Designing a minibinder against TusA

The site on the sulfur carrier protein TusA from Colwellia psychrerythraea poses a problem of mixed chemistry. Methionines, phenylalanines and a proline lie among acidic and basic side chains, so a binder has to cover nonpolar surface while accommodating the charges beside it. All structures and outcomes here come from computation, and no affinity has been measured.

Target sequence: MTTTIFQQTNHTLDAIGLRCPEPVMMVRMNIRKIASGETLLIKCDDPSTARDIPSFCRFMEHELLAKQTDTLPFLYVIKKN

Starting binder, 94 residues: QNLASMSPAEVRRAVRRLARRNLRLIAEIEELIRDEPEEFADVRRYLRDIRRWLERALRRPSRRAVAQARLMLEFLRSIKEKVIKRKRRRAAAQ

Predicted complex (target, then binder):
Amino acid sequence: MTTTIFQQTNHTLDAIGLRCPEPVMMVRMNIRKIASGETLLIKCDDPSTARDIPSFCRFMEHELLAKQTDTLPFLYVIKKN
Amino acid sequence: QNLASMSPAEVRRAVRRLARRNLRLIAEIEELIRDEPEEFADVRRYLRDIRRWLERALRRPSRRAVAQARLMLEFLRSIKEKVIKRKRRRAAAQ
């Protein structure tokens, strides 16, 4: 059985139902609490996250390892640097 | 103060107070980035979106809005810290 990157994360944030700017705010609050090199899965359904989460990774210098935005819920995996 | 014990008037006052604190911090960040609008375009967008959220929270105060406005202060503080570090790094490279 093949396990995807979305199934092999250290932490999970459920942001379903949250709307801009709450998803990215919660991402920041969660990633602050994890260790460098750890990964965070974000589950959400606000279309603004397609702009906001990549921008957050660029500004904060974290790594966006994967995203899936073609079906709900949207999924993102961030690795903390 | 315990959110569950707040009266509607206390909730409204808390949202108002938190919104003022958030807006003050937004203004501080805007001042820091005013001379480099392209470098901080993503920050400017976050600040605009938070302002819009605060306007909605002021129109419809709730215990949830109090909790979220507190978290927004933490988010804005981390953004301000990163802006300051980015500006110092850029100044040192000149």

The binder meets the target with helix 2, which includes positions 39 to 53, and helix 3, which includes positions 64 to 89. Each round changes the best design so far, initially the starting binder.

In round 1, applying Y46A and L71A is predicted to lower binding. Binder Y46 rests against target V24 and D52 and hydrogen bonds to the backbone of D52 and F56, whereas alanine makes no lasting contact. Binder position 71 trades target M25 for M29. Losing the tyrosine is a plausible cause, though the changes are not tested separately. Both are dropped.

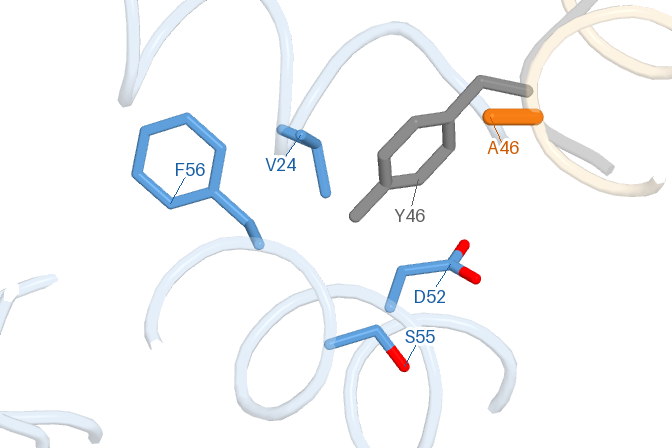
Y46A near target V24, D52, S55 and F56, with the old side chain in gray, the new one in orange and target residues in blue. These views use one predicted model apiece and draw its polar contacts as dashes; the text goes by what most predictions agree on, which may be fewer bonds.

In round 2, D49Y leaves a weaker predicted binder and is dropped. Both side chains touch target C20, but a salt bridge to target R51 becomes a hydrogen bond. Nearby, binder Y46 leaves target D52 and F56 for P21 and M25, so the bulky ring may do its harm by displacing a neighbor.

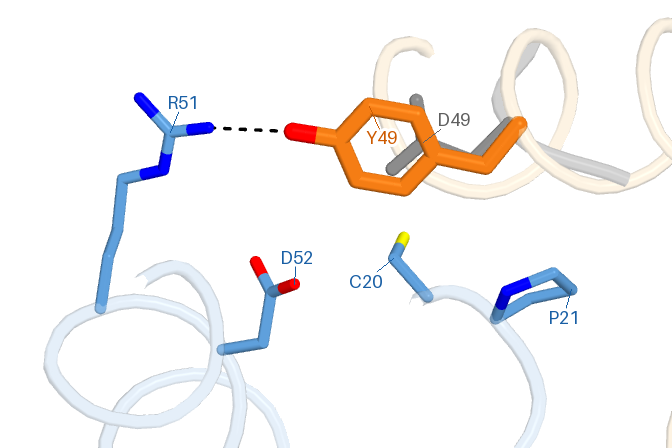
D49Y beside target C20, P21, R51 and D52.

With Q68H, L71I and S78Q in round 3, predicted binding suffers greatly. Binder H68 lacks the glutamine's hydrogen bond to target E22, while I71 adds contact with target M29 and Q78 keeps a hydrogen bond to target R28. Helix 2 also loses salt bridges to target R51 and R58, suggesting a wider disturbance that cannot be assigned to any one change. None is kept.

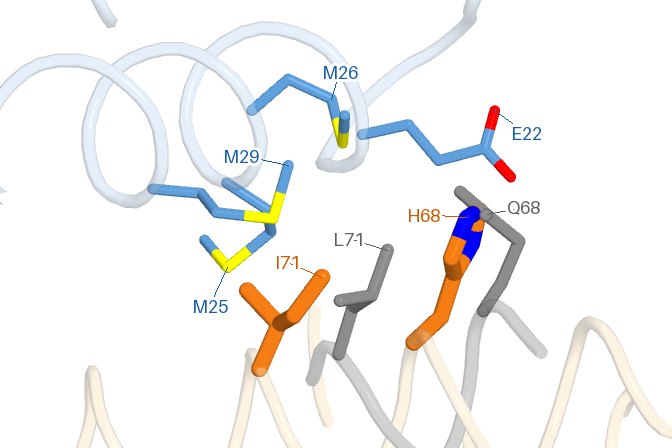
L71I and Q68H with target E22, M25, M26 and M29.

Round 4 makes R64I and R89G, which are predicted to reduce affinity sharply compared with the best design so far. Binder R64 pairs with target E22 and binder R89 with target E61, and neither replacement holds a contact. These salt bridges may secure opposite ends of helix 3, although their separate worth is unknown. Both arginines stay.

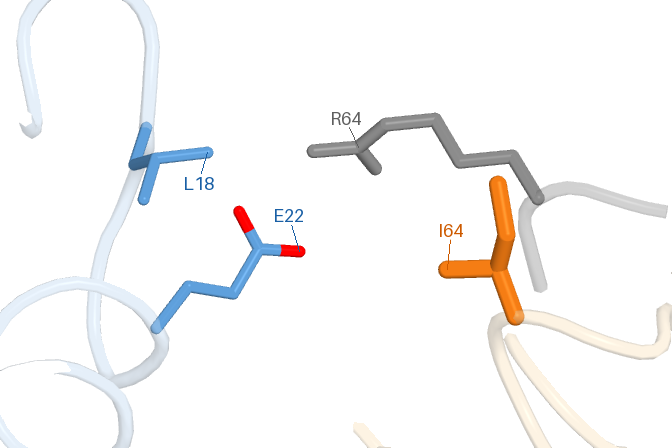
R64I near target L18 and E22.

Versus the best design so far, the R48Y variant of round 5 is predicted to bind about equally well and is not adopted. It removes a positive charge near target R51, but the tyrosine finds no stable partner. Binder D49 also loses its salt bridge to target R51, which may offset any relief from repulsion.

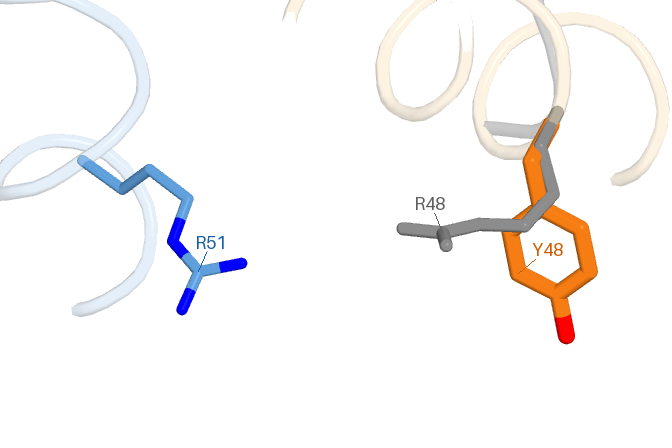
R48Y beside target R51.

After E39A, Y46L and W53F in round 6, the binder shows a predicted loss in affinity, and the changes are dropped. Position 39 has no lasting contact in either form. Binder L46 only grazes target P21 and gives up the tyrosine's hydrogen bonds. Binder F53 still covers target P21 but lacks the ring NH that bonds to target E22. Either loss could contribute.

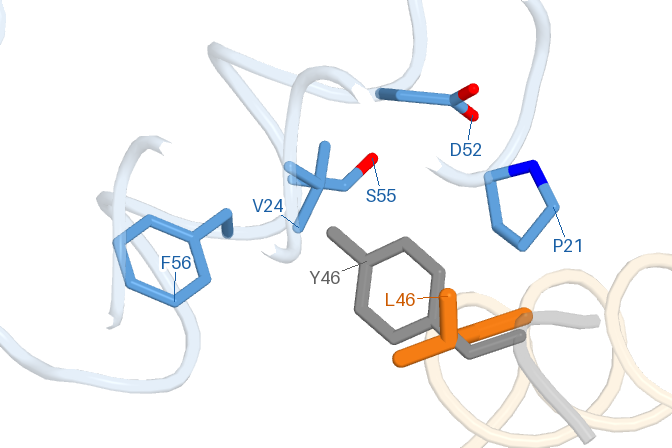
Y46L with target P21, V24, D52, S55 and F56.

When K82Q is applied in round 7, predicted binding goes up. Glutamine keeps the lysine's packing against target F59 and M60, replaces the salt bridge to target E61 with a hydrogen bond, and also bonds to the backbone of F59. Binder R86 gains a hydrogen bond to the backbone of target R58. The amide probably suits the backbone groups exposed where this target helix ends. K82Q is carried forward.

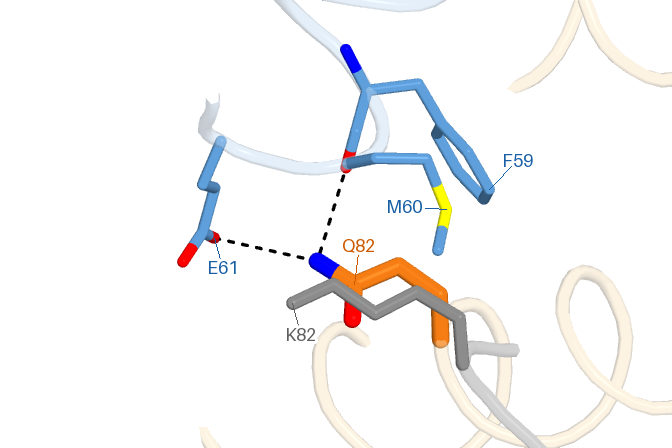
K82Q beside target F59, M60 and E61.

In round 8, D42E, Q68R and Q82K leave the design a weaker binder in the prediction. Binder R68 gains a salt bridge to target E22, but E42 lacks the aspartate's bonds to target S55 and R58, and K82 gives up the backbone bond to target F59. Undoing the previous gain probably explains at least part of the decline. None is kept.

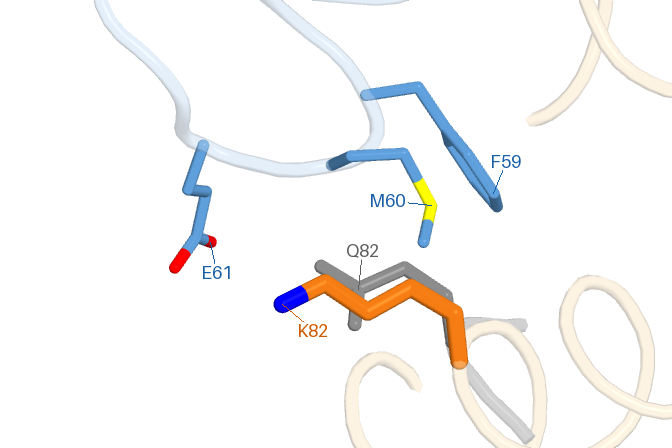
Q82K beside target F59, M60 and E61.

With F40I and R45Y in round 9, predicted binding is essentially unaffected. Binder I40 only brushes target F59, where the phenylalanine packed. Binder Y45 stays against target R51 without the arginine's repulsion, but loses its bonds to target D52 and S55. These effects may cancel, and the pair is not adopted.

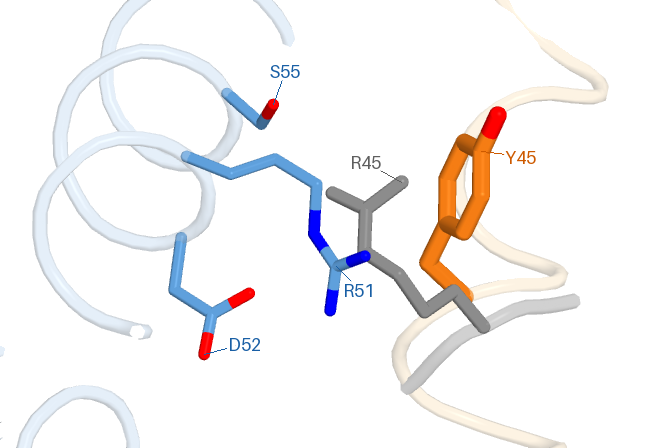
R45Y with target R51, D52 and S55.

Round 10 makes D42E and E74G, which are predicted to enhance affinity over the best design so far. This time binder E42 keeps the hydrogen bond to target S55 and the salt bridge to R58. Binder G74 gives up the glutamate's contacts with target M29 and R32, and its backbone hydrogen bonds to target R28. A similar bond appears in rounds 3 and 5 without a gain, so the contacts do not fully explain the result. Both changes are carried forward.

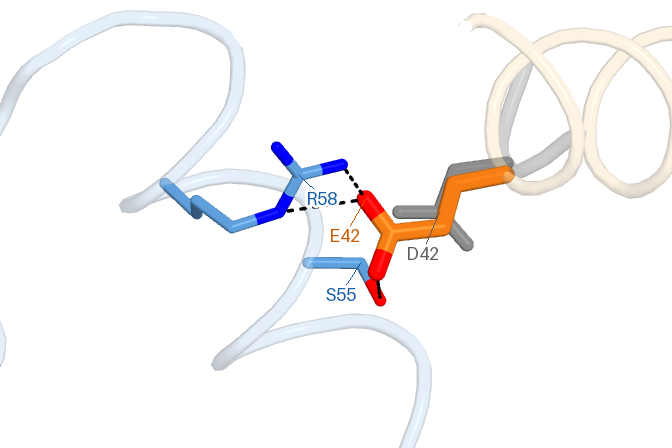
D42E beside target S55 and R58.

Versus the best design so far, the Y46K variant of round 11 is expected to be about as good a binder. Lysine trades the ring's packing and backbone hydrogen bonds for a salt bridge to target D52. Alanine and leucine offered no such link, which suggests that a polar bond to D52 can make up for a missing ring. The tyrosine stays.

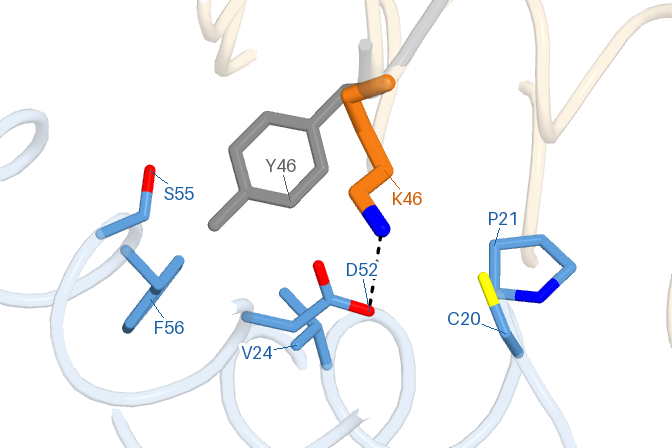
Y46K with target C20, P21, V24, D52, S55 and F56.

After Y46W, L71I and M72G in round 12, the binder shows a predicted gain in affinity. Binder W46 hydrogen bonds to target D52 and lies against S55, F56 and F59. Binder I71 reaches target M25 as well as M29, while G72 loses most of the methionine's contact with target P21 and M25. Tryptophan's broad ring and NH donor plausibly help, but its share is not isolated. All three are carried forward.

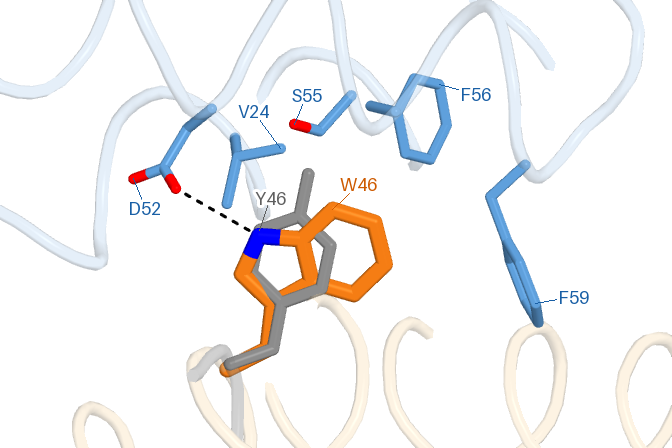
Y46W with target V24, D52, S55, F56 and F59.

When G72L is applied in round 13, predicted binding stays about flat. Leucine restores packing against target M25, which glycine scarcely reaches, so filling this space seems to bring little net benefit. The glycine stays.

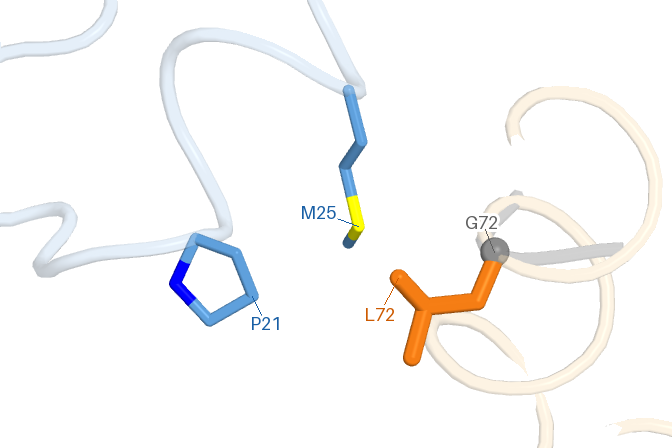
G72L near target P21 and M25.

In round 14, R86Y leaves a binder of similar predicted strength and is not adopted. Tyrosine keeps the packing and backbone hydrogen bond at target F59, but loses the arginine's links to target R58 and E61. Those links appear dispensable here.

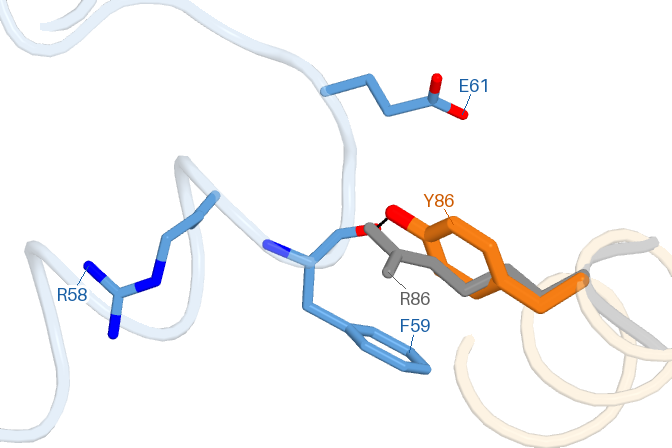
R86Y beside target R58, F59 and E61.

With V43F and R89A in round 15, predicted binding suffers. Binder F43 touches target F59 as the valine did, but binder F40 loses its own contact there, and A89 cannot pair with target E61. Crowding, the missing salt bridge or both may be responsible. Neither change is kept.

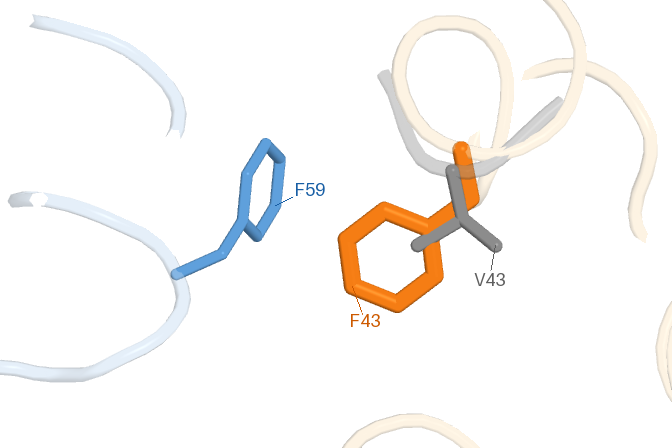
V43F next to target F59.

Round 16 makes G72I and R86Y, which are predicted to roughly preserve the affinity of the best design so far. Binder I72 adds packing against target M25. Binder Y86 keeps backbone bonds to target R58 and F59 and touches E61 without a salt bridge. Both positions again look tolerant, and the pair is not adopted.

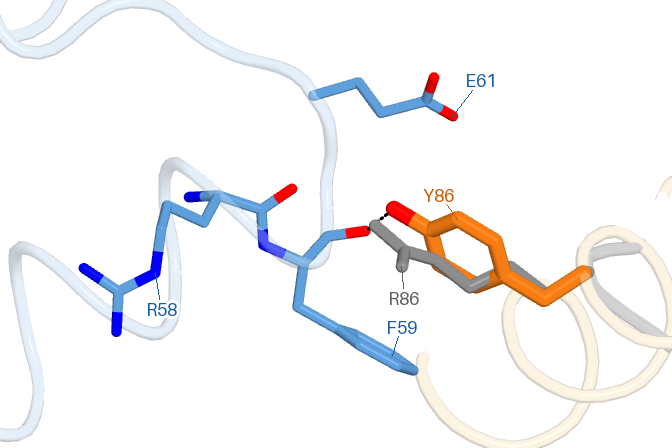
R86Y with target R58, F59 and E61.

Versus the best design so far, the R45E, W46F and S78D variant of round 17 is predicted to be the weaker binder. Binder E45 trades bonds to target D52 and S55 for a salt bridge to R51, and binder D78 pairs with target R28 and R32. Binder F46 packs broadly but lacks the hydrogen bond to target D52. Losing the bonds to D52 may outweigh the new charge pairs. None is kept.

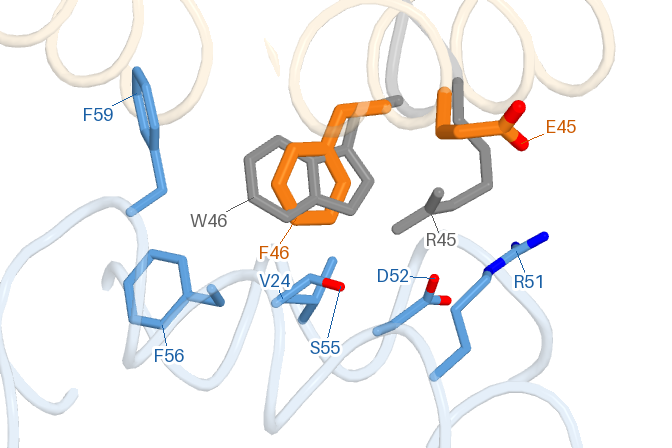
W46F and R45E with target V24, R51, D52, S55, F56 and F59.

The best design overall comes from round 12 and carries D42E, Y46W, L71I, M72G, E74G and K82Q. It is predicted to bind far better than the start, and its interface is modelled with confidence.

Final sequence: QNLASMSPAEVRRAVRRLARRNLRLIAEIEELIRDEPEEFAEVRRWLRDIRRWLERALRRPSRRAVAQARIGLGFLRSIKEQVIKRKRRRAAAQ

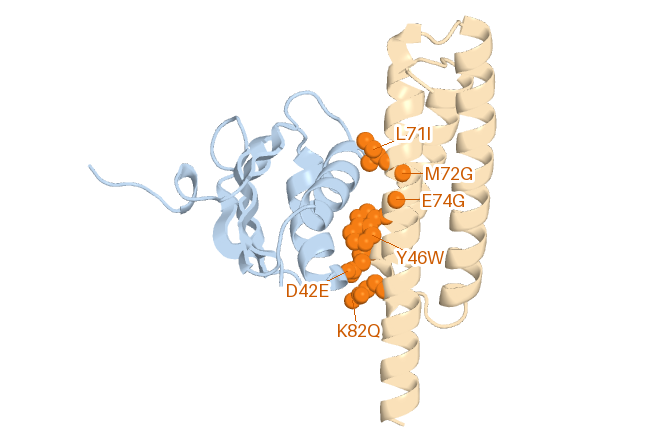
The final complex, with the target in pale blue, the binder in pale orange and side chains that differ from the start as orange spheres.

The predictions favor a nonpolar center with well-placed polar bonds. Binder F40, V43, W46 and I79 gather around target F59, while binder I50, W53, I71 and F75 cover the patch formed by target P21, V24, M25 and M29. At binder position 46 they favor a side chain that can bond to target D52: lysine matches tyrosine, tryptophan is in the best design, and alanine, leucine and phenylalanine appear only in losing combinations. At binder position 82, a single change shows a preference for glutamine, which bonds to the backbone of target F59, over lysine.

At the edges, the predictions favor keeping binder R64 and Q68 near target E22 and binder R89 near target E61, though this evidence comes from combined changes. Binder positions 48, 72 and 86 tolerate the replacements tried. The predictions disfavor tyrosine at binder position 49 and sets of changes that strip polar partners from target D52, even when they add salt bridges elsewhere.